The target is a DUF995 domain-containing protein from Alphaproteobacteria.

Target sequence: MRKTLLTAIAAMAIATTFALADADVMASRYGNTTVSTDAKGAQTKVYYNADHTFTWKSGDTGGKGTWKVENGKICLTYEGTLPAGFTNPFCAPVVERKVGDNWSVGEGDNKRTVTVVKGIQ

Starting nanobody, numbered sequentially along the chain: QVQLQESGGGLVQAGGSLRLSCAASGTIFSINYAGWYRQAPGKERELVAGITNVGSTNYADSVKGRFTISRDNAKNTVYLQMNSLKPEDTAVYYCAVYEWDPDVPPYFLDYWGQGTQVTVSS

In silico complex, binder last:
């Protein structure tokens, strides 16, 4: 919206309020830890921050980058070197989660269980 | 579950063209990256071209300017247009798709087709 239009559009402020009332789908992640666990019990932890950064850890490895949500998709841009053939960003449908939720990604031997735990762990 | 079917391979003379297709079945929302790989006899499998769900592409140096990867999300299909083919392009070509999830950032679930033969005669 151009600055010259902001003072003339009181109805637009109401519409903007409705967009903000649909809430930040990622808010429950901030200050908390998303933990995934593979079939052997190995864990990966992801930390999403309100400033649109993220970090992750798995054993002795880790990484970081930025994220955004647009049109129902979350997209991550990894910092650093990607495996050959892979190019930022990486996108998937975003699903709102709460502390204590449990879900799965992958199938069969590749299945991982995921939860959000309170606090930085 | 993602299942892949390649088609479009065959025998072609040097300088010719082929168009490979890879039809993926399963949920379209789980496919973040798709690629074409090739393996010639006695050689390791190598990346030829890749494409993300937002349309970003990358190519092996050996095929830049000759090959074009594209995708049709409505048909859940990935294509490789191969022009100016050379005998060195002779290989089995494999389609691969990668499922990625934001809650396990370093992890990719890869699914592969069975391959389609491309043979370029001199």
């Amino acid at each position: 919206m151009r600055k010259t239009l902001l003072t003339a559009i009181a109805a637009m402020a109401i519409a903007t309020t409705f967009a903000l009332a649909d809430a930040d789908v990622m808010a429950s992640r901030y200050g908390n830890t998303t933990v995934s666990t593979d079939a052997k019990g190995a864990q990966t932890k992801v930390y999403y921050n309100a400033d649109h950064t993220f970090t992750w850890k798995s054993g002795d490895t880790g990484g970081k980058g930025t994220w955004k949500v647009e049109n129902g998709k979350i997209c991550l841009t990894y910092e650093g070197t990607l495996p050959a053939g892979f190019t930022n960003p990486f996108c998937a449908p975003v699903v709102e989660r709460k502390v204590g939720d449990n879900w799965s990604v992958g199938e069969g031997d590749n299945k991982r269980t995921v939860t959000v735990v309170k606090g930085i762990q | 579950q993602v299942q892949l079917q390649e088609s479009g391979g065959g025998l072609v003379q040097a300088g010719g063209s082929l168009r490979l297709s890879c039809a993926a079945s399963g949920t379209i929302f789980s496919i973040n990256y798709a690629g074409w790989y090739r393996q010639a006899p006695g050689k390791e499998r190598e990346l030829v071209a890749g494409i993300t769900n937002v349309g970003s592409t990358n190519y092996a140096d050996s095929v830049k300017g000759r090959f074009t990867i594209s995708r049709d999300n409505a048909k859940n299909t990935v294509y490789l247009q191969m022009n100016s083919l050379k005998p060195e392009d002779t290989a089995v070509y494999y389609c691969a798709v990668y499922e990625w999830d934001p809650d396990v950032p370093p992890y990719f679930l890869d699914y592969w087709g069975q391959g389609t033969q491309v043979t370029v005669s001199s």

All the structures here are predicted, and every verdict on binding comes from computing on those models, with nothing measured.

Round 1 is p.Thr52His, at a CDR2 position that only grazes target Thr87. Predicted binding is about the same, so the starting design remains the current lead. The histidine brushes target Gly85, Phe86, Thr87 and Phe90, and a few contacts appear elsewhere, but such light touches probably add little.

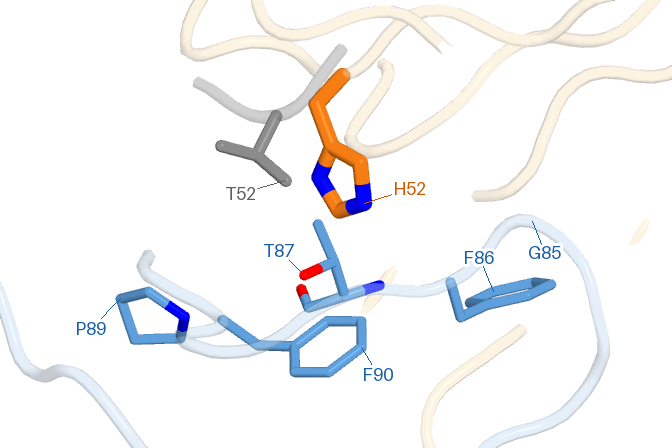
The p.Thr52His change near target Phe86, Thr87 and Phe90, with the old side chain gray, the new one orange and target residues blue. Dashes in these pictures mark polar contacts in a single prediction; the text counts only contacts that most of the models share.

Round 2 tries p.Phe29Tyr + p.Thr52Ser. In CDR1, Phe29 rests on target Pro93, while Thr52 has its faint contact with target Thr87. The pair makes no real difference to predicted binding and is set aside. Ser52 still grazes the same residue and Tyr29 finds no steady partner, which suggests the contact with target Pro93 is dispensable.

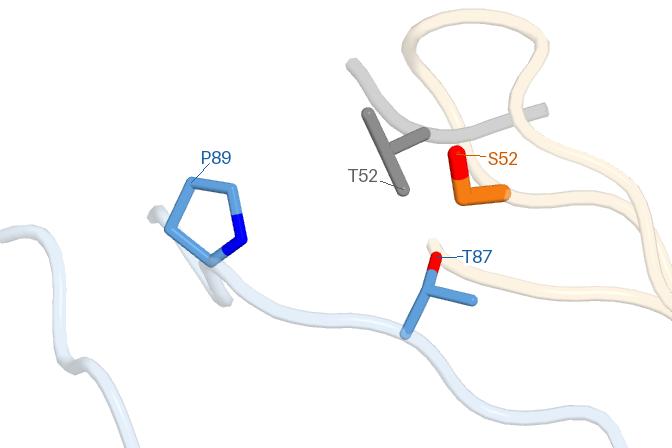
The p.Thr52Ser change beside target Thr87 and Pro89.

Round 3, p.Tyr98Lys, replaces a CDR3 ring that lies against target Phe86. The variant is predicted to bind about as well as the current lead, which stays. Lys98 leans on the same phenylalanine, so its hydrocarbon stem can apparently stand in for the ring.

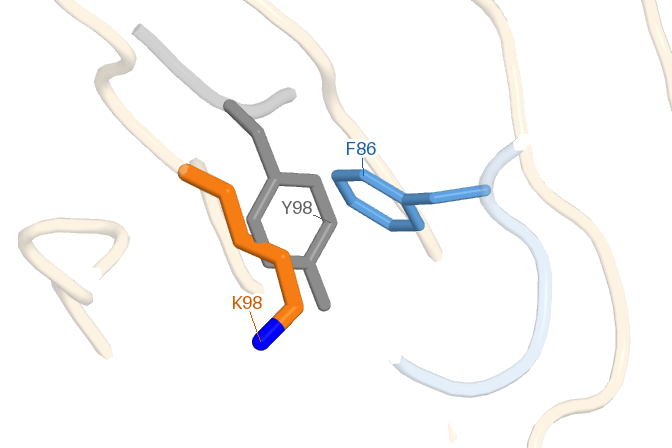
The p.Tyr98Lys change next to target Phe86.

Round 4 combines p.Ser56Val + p.Val104Ile + p.Phe108Met. Ser56 in CDR2 has no steady contact. In CDR3, Val104 sits against target Val105 and Arg112, and Phe108 against target Phe86 and Phe90. The prediction is essentially unchanged, and none is kept. Val56 skims target Thr87, Ile104 adds target Ser36 to the old contacts, and Met108 covers both phenylalanines. The CDR3 swaps preserve hydrophobic character, which is probably why they are tolerated.

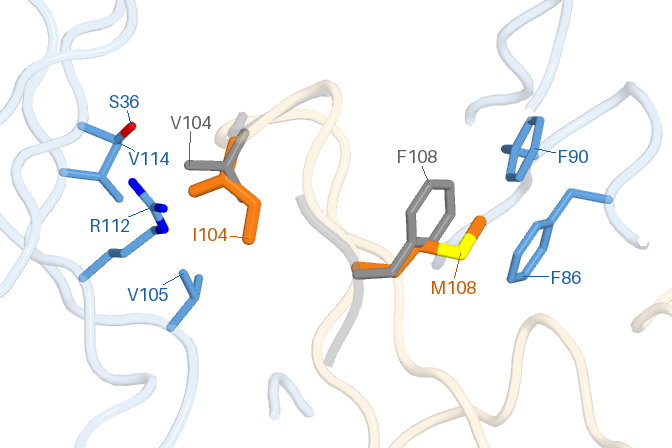
The p.Val104Ile and p.Phe108Met changes with target Ser36, Phe86, Phe90, Val105 and Arg112.

Round 5 brings p.Val54Pro + p.Ser56Asp + p.Asp103Ser. Neither CDR2 residue holds the target steadily, whereas Asp103 in CDR3 forms a salt bridge with target Arg29 and nestles against target Thr34, Trp103 and Val114. This design is predicted to bind worse and is dropped. Its placement on the target is too uncertain to read contacts from. Losing the salt bridge is a plausible cause, though the CDR2 changes could contribute.

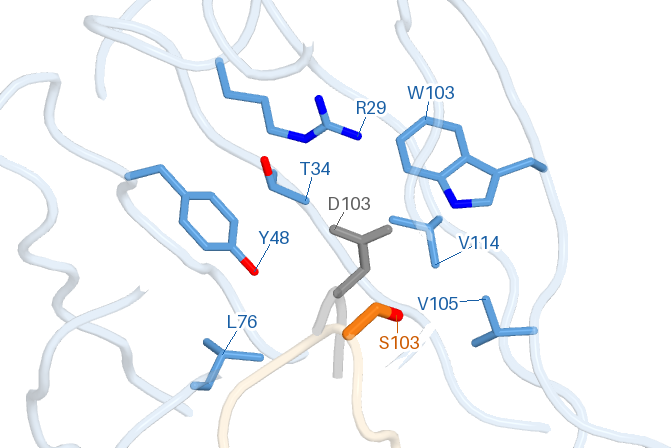
The p.Asp103Ser change among target Arg29, Thr34, Trp103 and Val114.

Round 6 is p.Tyr107His, where the CDR3 tyrosine lies on target Arg112. Predicted binding holds level, and the current lead stands. His107 keeps that contact and gains a hydrogen bond to target Thr44, so a smaller, more polar ring seems to be an even trade here.

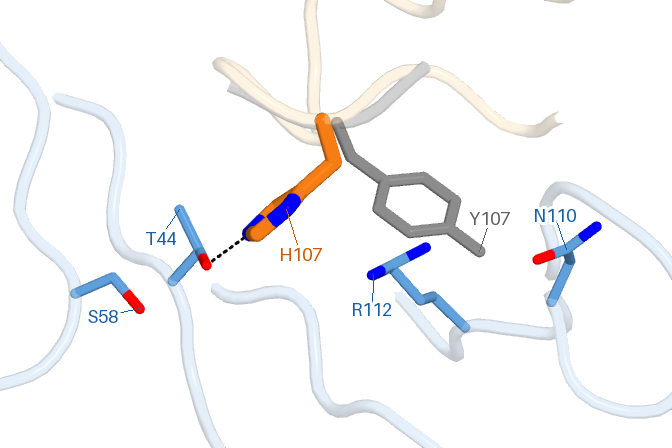
The p.Tyr107His change near target Thr44 and Arg112.

Round 7 pairs p.Tyr33His + p.Asp103Leu. Tyr33 in CDR1 covers target Gly85 and Phe86, and Asp103 supplies the salt bridge to target Arg29. The result is predicted to bind far worse, so both are discarded. No reliable binding arrangement emerges. Leucine resembles aspartate in size but cannot pair with arginine, a likely problem, although the effect of His33 cannot be separated out.

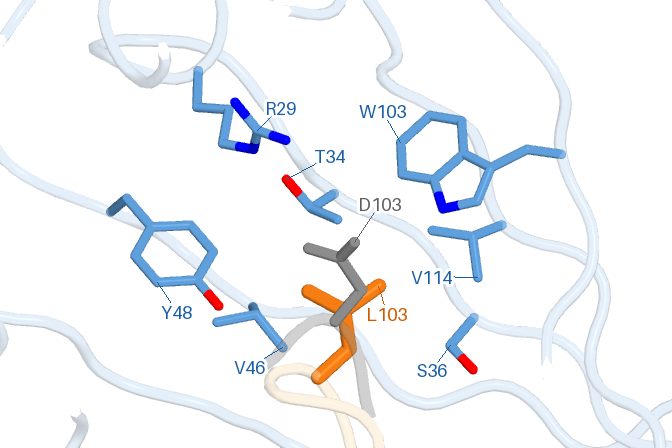
The p.Asp103Leu change with target Arg29, Thr34, Trp103 and Val114.

Round 8 tests p.Thr52Ser + p.Asn53Asp in CDR2, where Thr52 just reaches target Thr87 and Asn53 has no lasting contact. Binding is predicted to stay much the same, and the current lead is retained. Neither new residue engages the target steadily, so there was probably little to lose.

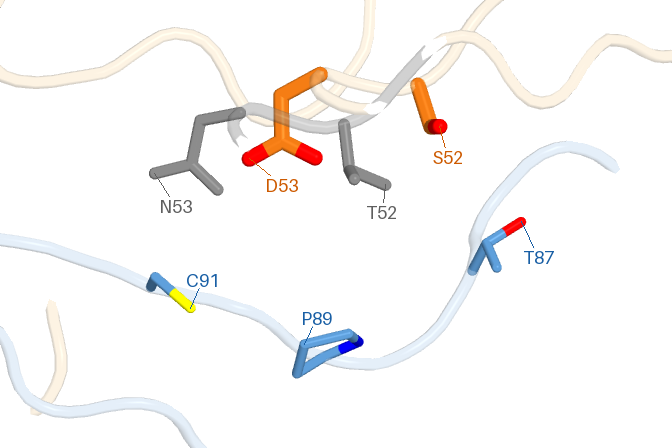
The p.Thr52Ser and p.Asn53Asp changes near target Thr87, Pro89 and Cys91.

Round 9 makes p.Pro102Leu + p.Asp103Leu. Pro102 touches target Ile74 and hydrogen bonds through its backbone to target Tyr48, right beside the salt bridge from Asp103 to target Arg29. Far worse binding is predicted, and the pair is rejected. Again the model cannot settle on a placement. Removing proline may loosen the loop, but the common thread with rounds 5 and 7 is the loss of Asp103. That points to its charge, though it is never changed alone.

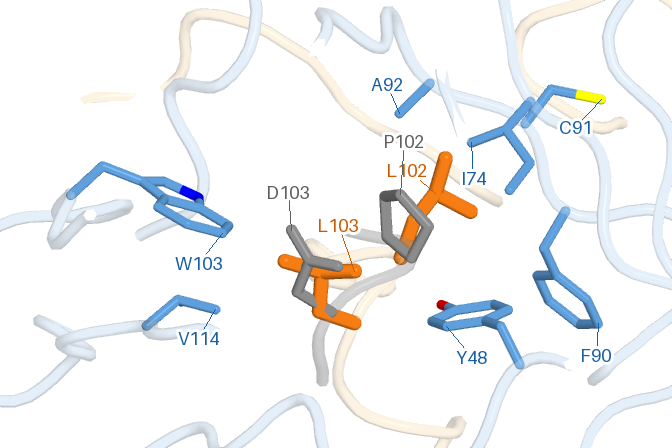
The p.Pro102Leu and p.Asp103Leu changes among target Tyr48, Ile74, Trp103 and Val114.

Round 10, p.Asn53Val, alters a CDR2 residue with no steady partner. It is predicted to bind neither better nor worse and is not taken up. Val53 does meet target Cys91, but this small hydrophobic contact seems to count for little.

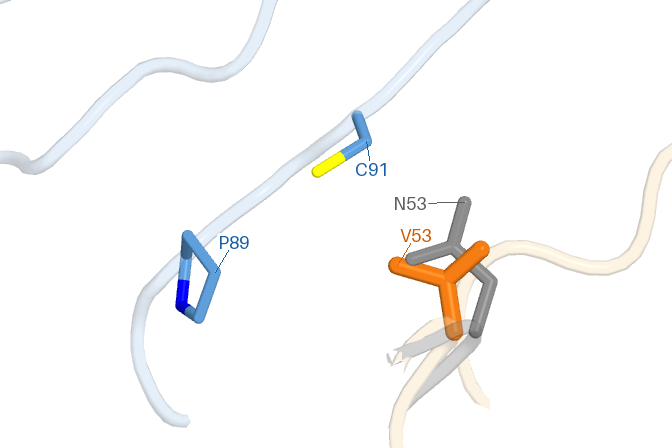
The p.Asn53Val change beside target Pro89 and Cys91.

Round 11 is p.Trp100Phe + p.Pro105Ala, both in CDR3. Trp100 fits against target Leu76, Phe90, Cys91 and Ala92 and hydrogen bonds to target Tyr78. Pro105 contacts target Val46, Trp56 and Tyr78, with a backbone hydrogen bond to that tyrosine. The design is predicted to bind better and becomes the current lead.

Phe100 keeps the hydrophobic contacts without the hydrogen bond, and Ala105 only skims its surroundings. Meanwhile, binder Val104, Pro106 and Leu109 pick up target Ser36, Tyr78 and Gly106, respectively. Smaller side chains may let the loop settle more comfortably, but neither change can be credited alone.

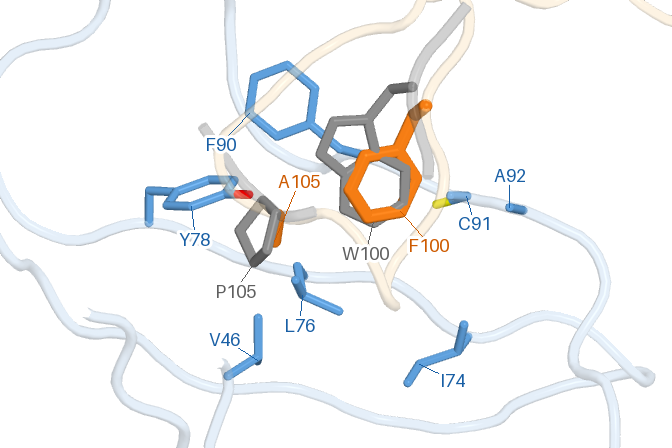
The p.Trp100Phe and p.Pro105Ala changes with target Val46, Leu76, Tyr78 and Phe90.

Round 12 applies p.Asn32Phe + p.Asp101Met + p.Asp110His to that lead. Asn32 in CDR1 brushes target Phe90. In CDR3, Asp101 brushes target Val105, and Asp110 makes both a backbone and a further hydrogen bond to target Asn110. Predicted binding gets worse, so the set is dropped. Phe32 and Met101 press more firmly on their partners, His110 keeps only the backbone bond, and the nanobody shifts on the target. The added bulk may be displacing it.

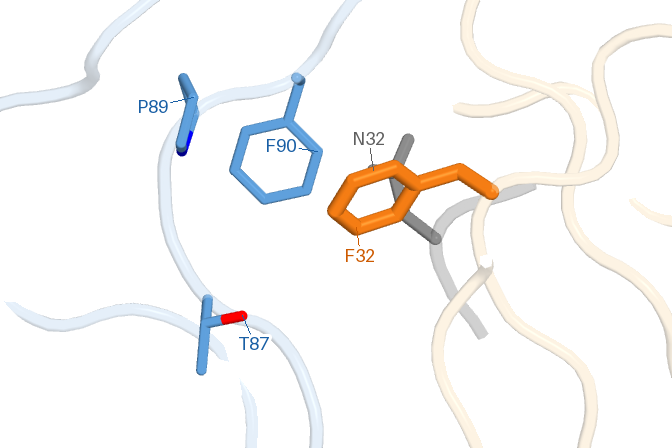
The p.Asn32Phe change near target Thr87, Pro89 and Phe90.

Round 13 is p.Asp110Thr alone, at the residue hydrogen bonded to target Asn110. The prediction hardly moves, and the current lead keeps its place. Thr110 retains just the backbone bond, suggesting that the other one is not essential.

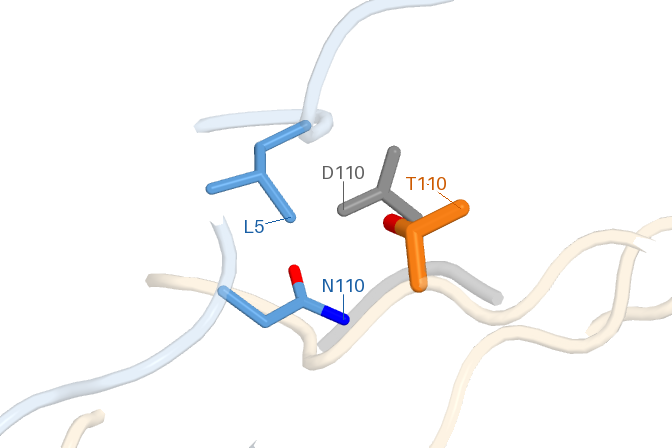
The p.Asp110Thr change with target Asn110 and Leu5.

Round 14 joins p.Phe29Asp + p.Tyr107His + p.Phe108Met. In the current lead, Phe29 has no steady contact, Tyr107 lies on target Thr44 and Arg112 and hydrogen bonds to target Ser58, and Phe108 meets target Phe86 and Phe90. Together they are predicted to bind better, and all three carry forward.

Asp29 touches target Pro93, His107 hydrogen bonds to both target Thr44 and Arg112, and Met108 keeps the two phenylalanines. Binder Ser30 and Thr52 also gain contacts with target Ala92 and Thr87, and Asn53 bonds to the backbone of target Pro89. The extra hydrogen bonding may help. However, His107 and Met108 appeared in neutral variants of the starting design, so the gain could come from Asp29, the combination or the altered loop.

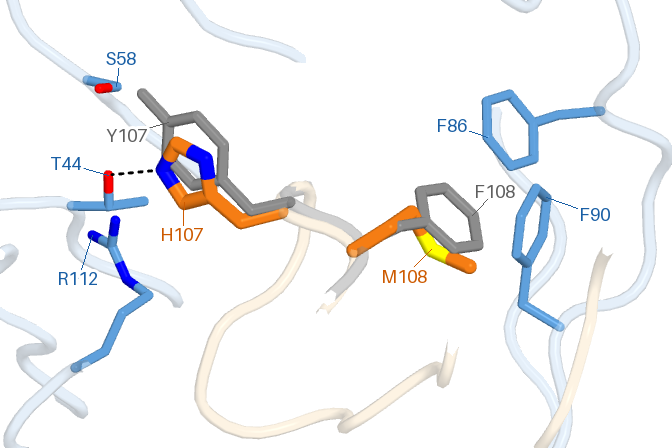
The p.Tyr107His and p.Phe108Met changes among target Thr44, Phe86, Phe90 and Arg112.

Round 15 tries p.Ser30Asn + p.Leu109Phe + p.Tyr111Val. Ser30 in CDR1 sits against target Ala92, while in CDR3 Leu109 meets target Val105 and Tyr111 meets target Glu107. The trio is predicted to bind worse and goes no further. Phe109 spreads across target Val105, Gly106, Asn110 and Arg112, but Val111 loses steady contact, Asn30 only grazes target Pro93, and Asp29 lets go of it. Those losses may outweigh the larger ring's gains.

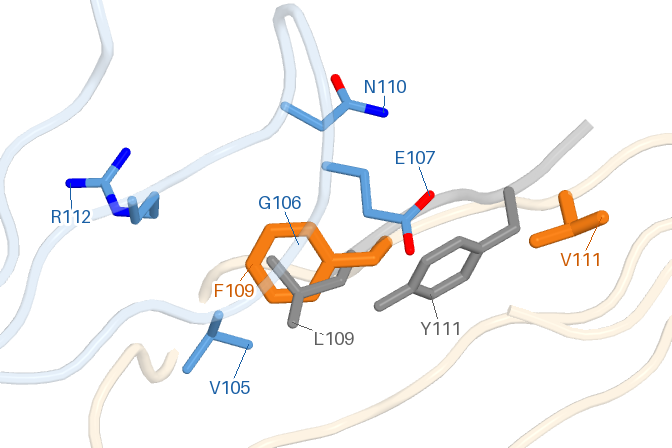
The p.Leu109Phe and p.Tyr111Val changes with target Val105, Glu107, Asn110 and Arg112.

Round 16, p.Asp110Glu, lengthens the acidic residue that hydrogen bonds to target Asn110. Better binding is predicted, making this the current lead. Glu110 bonds to that asparagine through its backbone, which does not explain the gain, since threonine did the same with no benefit in an earlier lead.

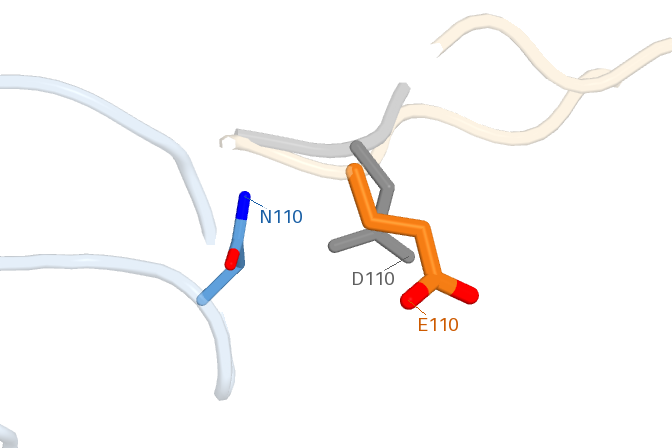
The p.Asp110Glu change beside target Asn110.

Round 17 is p.Ser30Phe, replacing the small residue against target Ala92. The variant is predicted to bind worse, so serine stays. Phe30 makes only glancing contact with target Lys73, Cys91 and Pro93. Some contacts form elsewhere, but binder Gln1 loses its hold on target Gly106 and Glu107. The ring is probably too large for the spot and nudges the nanobody.

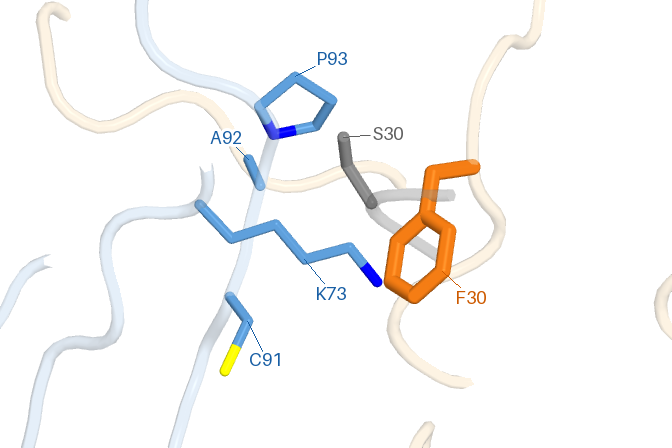
The p.Ser30Phe change near target Lys73, Cys91, Ala92 and Pro93.

Round 18 combines p.Tyr33Asp + p.Asp101Glu. Tyr33 covers target Gly85 and Phe86, and Asp101 lightly touches target Val105. Predicted binding is worse, and neither is kept. Glu101 now rests on that valine, but Asp33 holds only target Phe86. Despite some new contacts elsewhere, binder Ser30 and Asn32 lose target Ala92 and Phe90, and Gln1 loses its hydrogen bond to target Gly106. A short, charged side chain likely suits this nonpolar patch poorly, though Glu101 may share the blame.

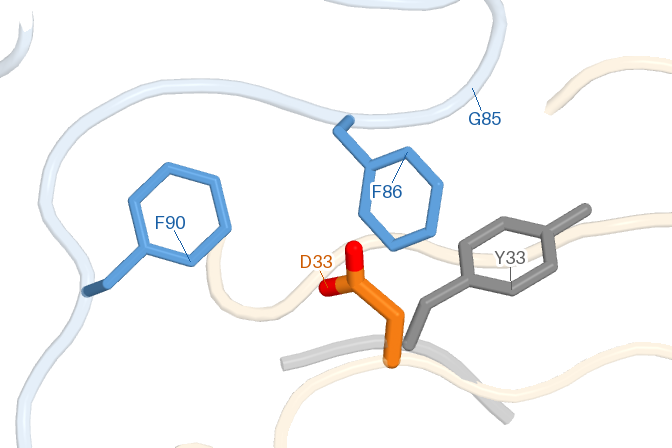
The p.Tyr33Asp change with target Gly85, Phe86 and Phe90.

The best design overall comes from round 16 and carries p.Phe29Asp + p.Trp100Phe + p.Pro105Ala + p.Tyr107His + p.Phe108Met + p.Asp110Glu. It is predicted to bind far better than the starting nanobody, with a confidently modelled interface.

Final sequence: QVQLQESGGGLVQAGGSLRLSCAASGTIDSINYAGWYRQAPGKERELVAGITNVGSTNYADSVKGRFTISRDNAKNTVYLQMNSLKPEDTAVYYCAVYEFDPDVAPHMLEYWGQGTQVTVSS

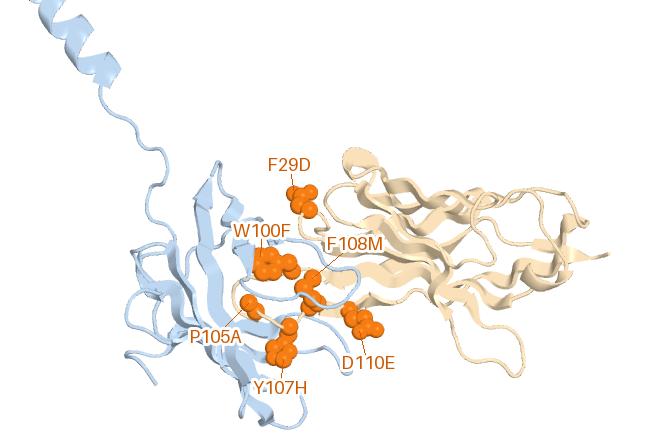
The whole final complex, with the target pale blue, the binder pale orange and side chains that differ from the start as orange spheres.

The predictions favor a binder that grips this target mainly through CDR3. They point to an aspartate at binder position 103 to pair with target Arg29, next to Pro102, whose backbone bonds to target Tyr48. Hydrophobic side chains fill out the interface: Phe100 on target Leu76 and Phe90 through Ala92, Pro106 on target Trp56 and Tyr78, and Met108 or phenylalanine on target Phe86 and Phe90. The favored loop also has a small Ala105, His107 bonding to target Thr44 and Arg112, and Glu110 beside target Asn110.

Around that core, the predictions support a small residue at binder position 30 and tyrosines at 33 and 111, while 52, 53 and 98 tolerate the substitutions tried. They argue against removing the charge at 103, putting a large ring at 30, or adding bulk at 32 and 101 together. Fuller contact at one residue repeatedly fails to improve predicted binding, so the fit of the whole loop appears to matter more.